# Tuning a helical minibinder against a sigma24 homolog

A phenylalanine closes the target chain, putting a large aromatic side chain at the end of an acidic tail. The target was a sigma24 homolog from Eubacteriales, annotated as a specialized sigma subunit of DNA-directed RNA polymerase, and the binder was a 71-residue miniprotein.

Target sequence: MEDKELIYKIQHGNKELLEILIEKYYDDIYRFCYYKTGNSSLSYDLTQETFLKLIKYIGTYKHRGKFKSYLITISMNVCNTYFDENKVELEELDDNQTYKENDSNELSRIEQKNSIDKALKELPEKQKEVIILKYYEDLKIKDISKILDEKVPTIKSRLKQGIEKLSRYLGKEDF

Starting binder: MSRKERELERAVAAYRRAAQEAIARLRREGDLERAIRVFFEAHDGILAMRARFDETGDPSPLPPPERWRRR

Predicted starting complex, target first:
């Protein structure tokens, strides 16, 4: 069943069909949250918040493009709100991260074997963001422009820079 | 490191190597878009192998996607 048909039925009383939409897009939203946060537990929580907001607002959704882009917009706002509300707390804990080396030695060993995460960390946040949206979420540049409220030439420039940095990393290291 | 952990790391290394070969080919062909997609697919596959190992102790390799060998 197409998204447009599902959404129409949900908006006209068939709320049980929301489960079908949630199951269809769950992995896409989880992956987006994971690449924004780098934390699987946090990503689970933010994914659930995204779908709670979908449930709350789907009644007024206008079919102005792809539904996936709408969901990613909600998820972006959920993630940004989380980071804005928690930025001070994370900065206050920076010195304490040094003292966690013993507990995180096994975790650090696992993270070292995930060289792909290292490559993404080398990107400035704005370049990582467009790379994820374009190549992982498979969105069109004009949809990314709307989601990020940035002009198309800016999105293209960030993509070019991000691709160049990843390409250099992939050509130099055993990722 | 245990025997099974070494088996996992060999499986991950082989999967990564297949991705690197595809990426290198795609970069030479100028298809940077597909090279980046292979990069993300490799990431997902490696995470899946590690998650399965953490949950079940199974270090078995994951076969590379067929689309990595295209052209």
């Amino acid at each position: 069943m197409e998204d447009k048909e599902l959404i129409y039925k949900i908006q006209h009383g068939n709320k049980e069909l929301l489960e079908i939409l949630i199951e269809k897009y769950y992995d896409d939203i989880y992956r987006f949250c994971y690449y924004k946060t780098g934390n699987s537990s946090l990503s689970y929580d933010l994914t659930q918040e995204t779908f709670l907001k979908l449930i709350k607002y789907i009644g007024t959704y206008k079919h102005r493009g792809k539904f996936k882009s709408y969901l990613i917009t909600i998820s972006m706002n959920v993630c940004n709100t989380y980071f804005d509300e928690n930025k001070v707390e994370l900065e206050e804990l920076d010195d304490n991260q040094t003292y966690k080396e013993n507990d995180s030695n096994e975790l650090s060993r696992i993270e070292q074997k995930n060289s792909i995460d290292k490559a993404l960390k080398e990107l400035p946040e704005k370049q990582k963001e467009v790379i994820i949206l374009k190549y992982y979420e498979d969105l069109k540049i004009k949809d990314i422009s709307k989601i990020l409220d940035e002009k198309v030439p800016t999105i293209k420039s960030r993509l070019k820079q991000g691709i160049e940095k990843l390409s250099r990393y992939l050509g130099k290291e055993d990722f | 490191m245990s025997r099974k952990e070494r088996e996992l790391e060999r499986a991950v290394a082989a999967y990564r190597r297949a991705a690197q070969e595809a990426i290198a080919r795609l970069r030479r062909e100028g298809d940077l878009e597909r090279a980046i997609r292979v990069f993300f697919e490799a990431h997902d596959g490696i995470l899946a192998m590690r998650a399965r190992f953490d949950e079940t102790g199974d270090p078995s390799p994951l076969p590379p996607p067929e689309r990595w060998r295209r052209r």

Nothing here was measured: the structures were computed, and every verdict on binding was inferred from them. Each round was compared with the parent sequence, meaning the best design up to that point.

## The binder's two helices

Round 1 combined Glu9Ile and Arg16Ile in the first helix with Phe40Ile in the second, and was predicted to bind worse. Neither the starting design nor this variant could be placed on the target with confidence, so there were no trustworthy contacts to compare. Trading two charges and an aromatic ring for isoleucines did not settle the pose.

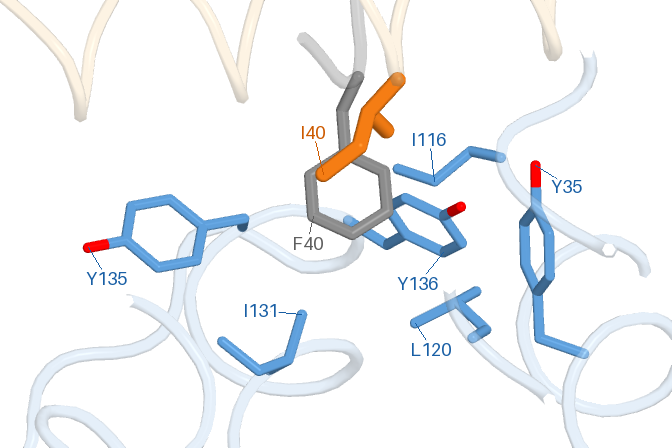
Binder swap Phe40Ile near target Ile116, Ile131, Tyr135 and Tyr136, with the old side chain gray, the new one orange and target residues blue. Dashes in these pictures mark polar contacts in a single prediction; a bond that most other predictions lack is treated as absent in the text.

In round 2, Asp44Met alone scored below the parent sequence. It replaced a short acid in the second helix with a flexible, nonpolar side chain. The docking remained uncertain, leaving the drop unexplained.

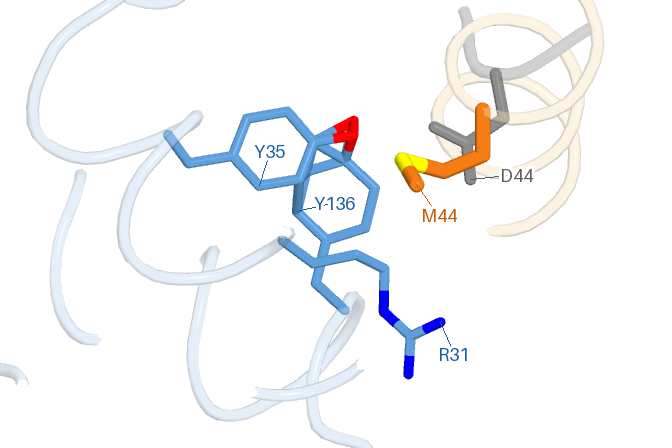
Binder swap Asp44Met with target Arg31, Tyr35 and Tyr136.

Round 3 tried Glu9Gln, Ile36Gln and His43Tyr, which together were predicted to weaken binding. The set removed a charge from the first helix and gave the second a polar amide and a larger ring. Without a reliable pose, no single swap could be blamed.

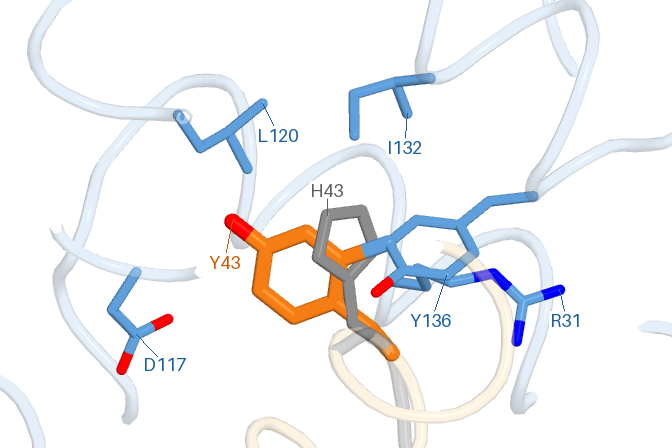
Binder swap His43Tyr with target Arg31, Leu120, Ile132 and Tyr136, the old binder overlaid on the new pose.

Glu9Pro and Leu32Gln, in round 4, also scored below the parent sequence. Proline lacks the backbone NH that a helix needs for hydrogen bonding, so it may have disturbed the first helix. The placement was still doubtful, and the glutamine's share could not be separated.

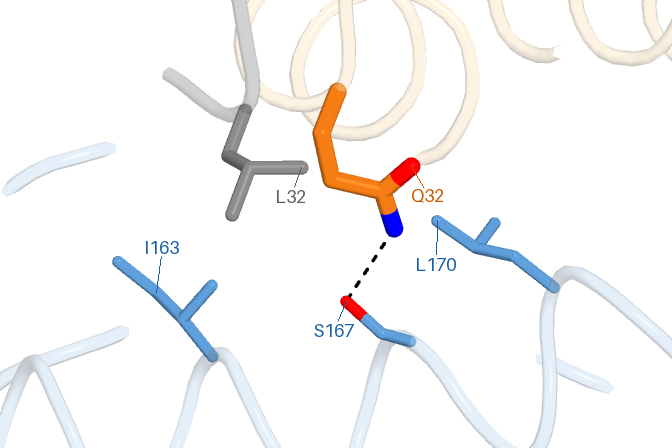
Binder swap Leu32Gln with target Ile163, Ser167 and Leu170.

Round 5, Asp44Gln, left predicted binding about the same and was not kept. The pose stayed unresolved. Taken with the methionine result, this suggested that simply removing the negative charge at 44 was not enough in the starting design.

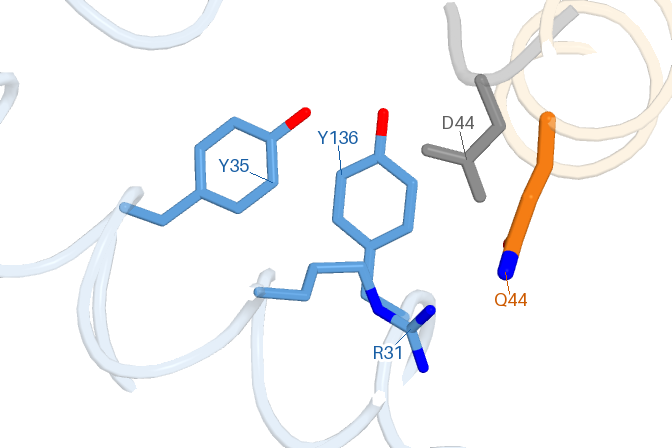
Binder swap Asp44Gln with target Arg31, Tyr35 and Tyr136.

## The target's C-terminal tail

Round 6 introduced Gln20Lys in the first helix, and the variant was predicted to bind better. A well-defined complex appeared, in which Lys20 hydrogen-bonded to the backbone of target Phe175 and lay against that residue. Lysine plausibly suited the spot because its hydrocarbon stem can rest on a ring while its positive tip complements an acidic tail. This design became the parent sequence.

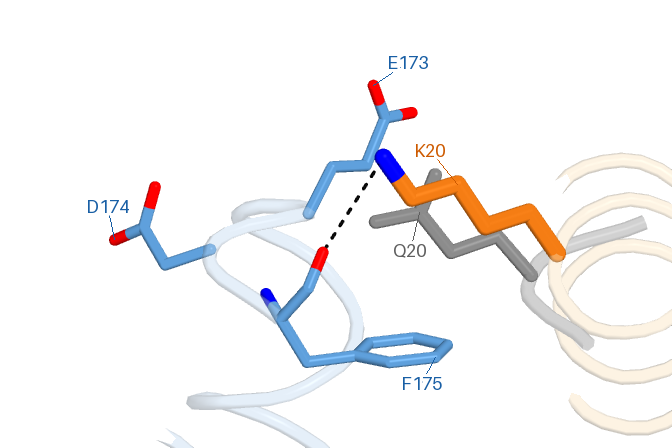
Binder swap Gln20Lys beside target Glu173, Asp174 and Phe175.

## The second helix and the surface around target Tyr135

In round 7, Glu33Leu was predicted to weaken binding sharply. Binder Glu33 had hydrogen-bonded to target Tyr135 while touching both that tyrosine and Ile163. With leucine, the complex lost its defined pose. Leucine offers nonpolar surface but cannot accept a hydrogen bond, so the polar link probably helped hold the helix in register.

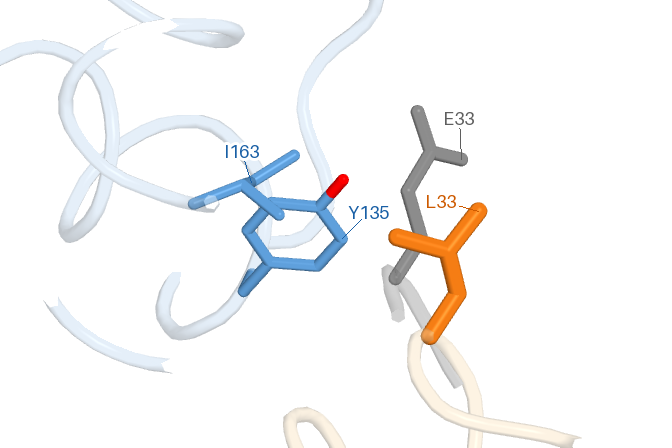
Binder swap Glu33Leu with target Tyr135 and Ile163.

Round 8 paired Ile36Leu with Phe40Leu and scored far below the parent sequence. Binder Ile36 had nestled against target Tyr135, Ile163 and Leu166, while Phe40 had covered Ile116, Ile131, Tyr135 and Tyr136. The variant no longer docked convincingly. Both swaps stayed hydrophobic, which suggested that shape mattered, whether the branching at 36, the flat ring at 40 or both.

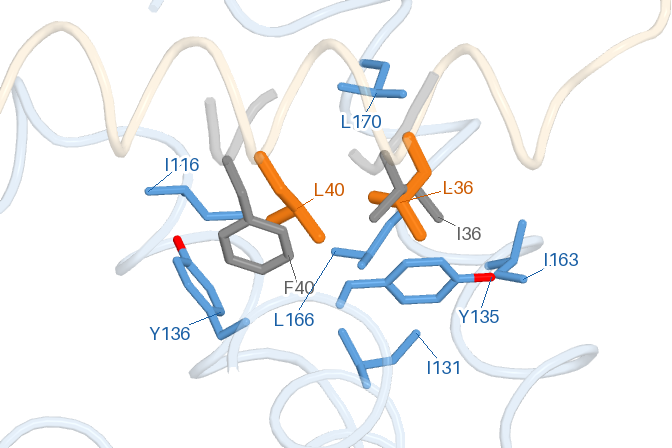
Binder swaps Phe40Leu and Ile36Leu among target Ile116, Ile131, Tyr135, Tyr136, Ile163 and Leu166.

With Ile36Val and Ala42Gly, round 9 was predicted to bind worse, and its placement became uncertain. Valine shortened the side chain facing target Tyr135, Ile163 and Leu166. Binder Ala42 had only grazed target Phe175, but glycine tends to destabilize helices, so it could have done harm beyond that small contact.

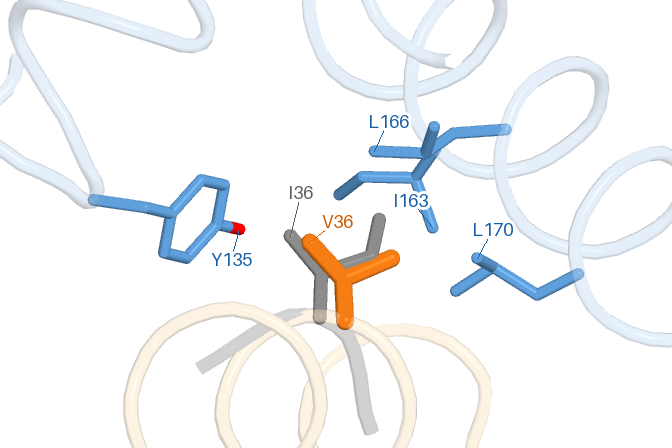
Binder swap Ile36Val with target Tyr135, Ile163, Leu166 and Leu170.

Round 10 brought together Ile36Val, His43Met and Asp44Lys, and was predicted to bind far better. Val36 kept the same target partners as isoleucine, so valine was acceptable in this company. His43 had touched target Gln112 and Ile116, whereas Met43 bridged Ile116 and Phe175, a natural setting for a flexible hydrophobic chain. Asp44 had hydrogen-bonded to target Tyr136 and leaned on it. Lys44 still leaned there, but bonded to its backbone and formed a salt bridge with target Asp138.

Some contacts disappeared: binder Arg37 gave up its own bridge to Asp138, Arg16 lost a hydrogen bond to Gln112, and Leu32 left Ile163. Better hydrophobic fit and charge matching were both plausible reasons for the gain, though neither was isolated. All three swaps entered the parent sequence.

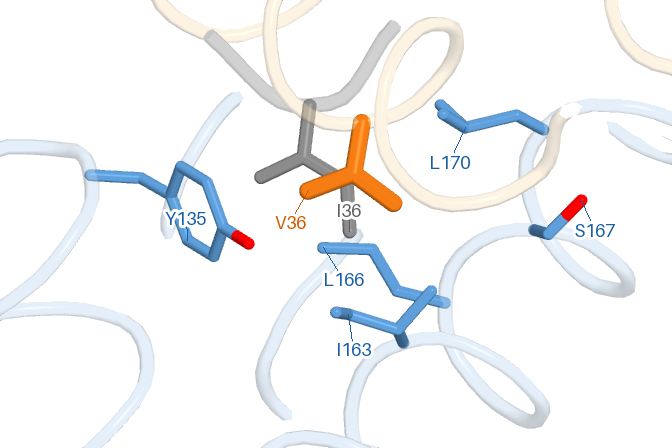
Binder swap Ile36Val with target Tyr135, Ile163, Leu166, Ser167 and Leu170.

## Binder positions facing target Ser167 and Ile131

Leu32Ser and Phe40Tyr made up round 11, which scored far below the parent sequence. Binder Leu32 had rested on target Ser167, and Phe40 on Ile131, Tyr135 and Tyr136, but the variant had no dependable pose. One swap removed nonpolar bulk. The other added a hydroxyl in a largely hydrophobic site, where it could be costly to bury.

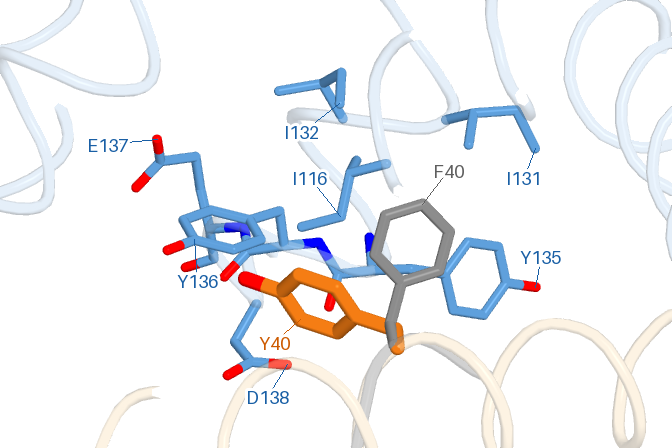
Binder swap Phe40Tyr with target Ile131, Ile132, Tyr135 and Tyr136, the variant overlaid on the earlier design's pose.

Round 12 combined Leu32Ser with Arg69Pro, and the pair was predicted to strengthen binding. Ser32 hydrogen-bonded to target Ser167, giving that polar residue a partner where leucine had merely touched it. Position 69, in a loop, had no persistent target contact as either arginine or proline. The new bond was the visible explanation, although proline may have helped by stiffening the loop. Both swaps were carried forward, and the result made Tyr40 the likelier culprit in round 11.

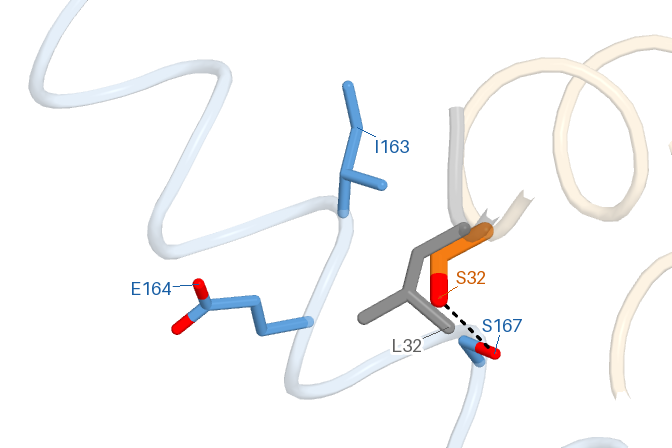
Binder swap Leu32Ser with target Ile163, Glu164 and Ser167.

## The target Ile116 patch and the periphery

In round 13, Glu5Gln, Phe39Leu and Leu47Phe were predicted to bind much worse. Position 5 made no lasting contact in either form. Binder Phe39 had spanned target Ile116, Ala119, Leu170 and Phe175, and the smaller leucine no longer reached Ala119. Leu47 had just brushed target Gln112, while Phe47 met Asp27 and Arg31 near the target's N-terminus.

Elsewhere, binder Phe40 gained target Leu120 and Met43 gained Tyr136, but binder Arg27 stopped resting against Ser167. The added contacts did not compensate. An underfilled site at 39 or a shift caused by the ring at 47 could explain the loss.

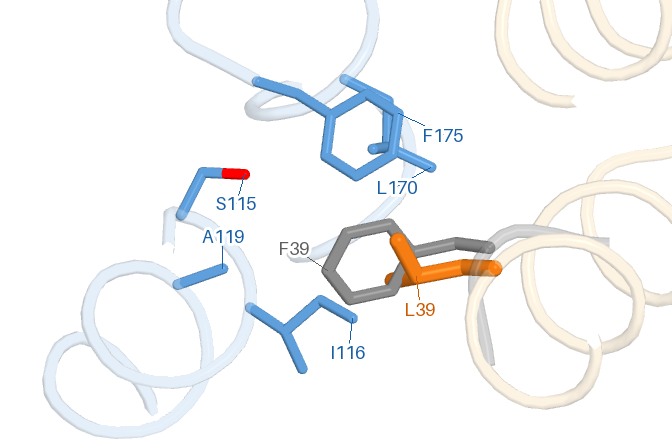
Binder swap Phe39Leu with target Ser115, Ile116, Ala119, Leu170 and Phe175.

Round 14, Ala18Glu, scored about level with the parent sequence and was not retained. Neither side chain at this first-helix position engaged the target consistently, which probably explained why the added charge mattered so little.

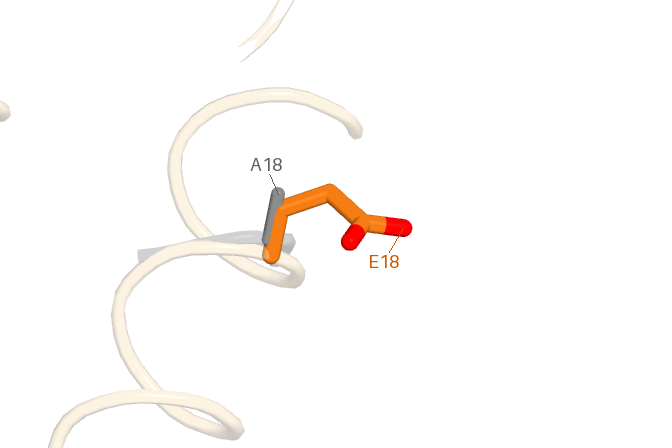
Binder swap Ala18Glu, with no target residue near enough to draw.

Leu47Ser, in round 15, made little difference to predicted binding and was also left out. Serine, like leucine, only skimmed target Gln112, so hydrophobic bulk at this spot in the second helix seemed dispensable.

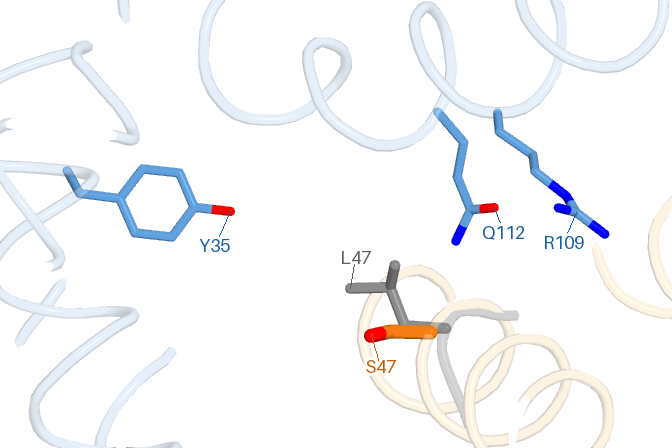
Binder swap Leu47Ser with target Tyr35, Arg109 and Gln112.

## What this target wants from a binder

The best design came from round 12 and carried Gln20Lys, Leu32Ser, Ile36Val, His43Met, Asp44Lys and Arg69Pro. It was predicted to bind far better than the start, with a confidently modelled interface.

Final binder: MSRKERELERAVAAYRRAAKEAIARLRREGDSERAVRVFFEAMKGILAMRARFDETGDPSPLPPPERWPRR

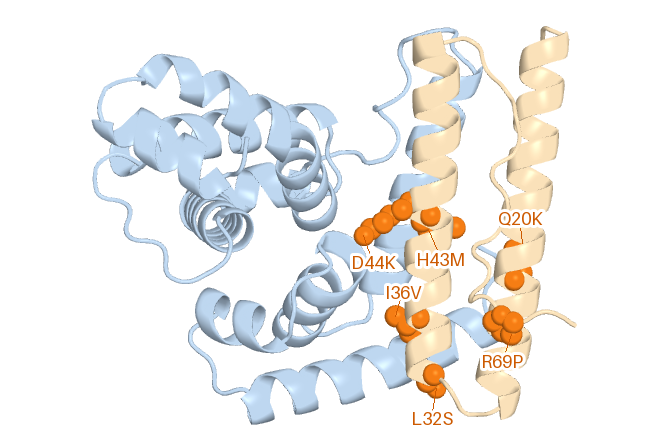
The whole final complex, with the target pale blue, the binder pale orange and side chains that differ from the start as orange spheres.

The predictions favored a closely fitted hydrophobic stripe on the binder's second helix. It had a branched side chain, Val36, against target Tyr135, Ile163 and Leu166, Phe39 across Ile116, Ala119, Leu170 and Phe175, Phe40 against Ile131, Tyr135 and Tyr136, and Met43 between Ile116 and Phe175. Binder Arg16 and Ile23 added cover for Phe175 from the first helix.

Around that stripe, they favored matched polar partners. Binder Lys20 bonded to the Phe175 backbone and paired with Asp174 in the final model, while Lys44 reached Asp138 and the backbones of Tyr135 and Tyr136. Glu33 supplied a hydrogen bond to Tyr135, and Ser32 and Arg27 did so for Ser167. Binder Asp54 also bonded to target Asn105 and Arg109, though it was never varied.

The clearest thing to avoid, by these predictions, was a nonpolar replacement for Glu33. Replacing either central phenylalanine, or putting proline or glycine into the helices, also accompanied weaker predicted binding, but always alongside other swaps. Glutamate at 18 and serine at 47 were tolerated, whereas a large ring at 47 remained suspect.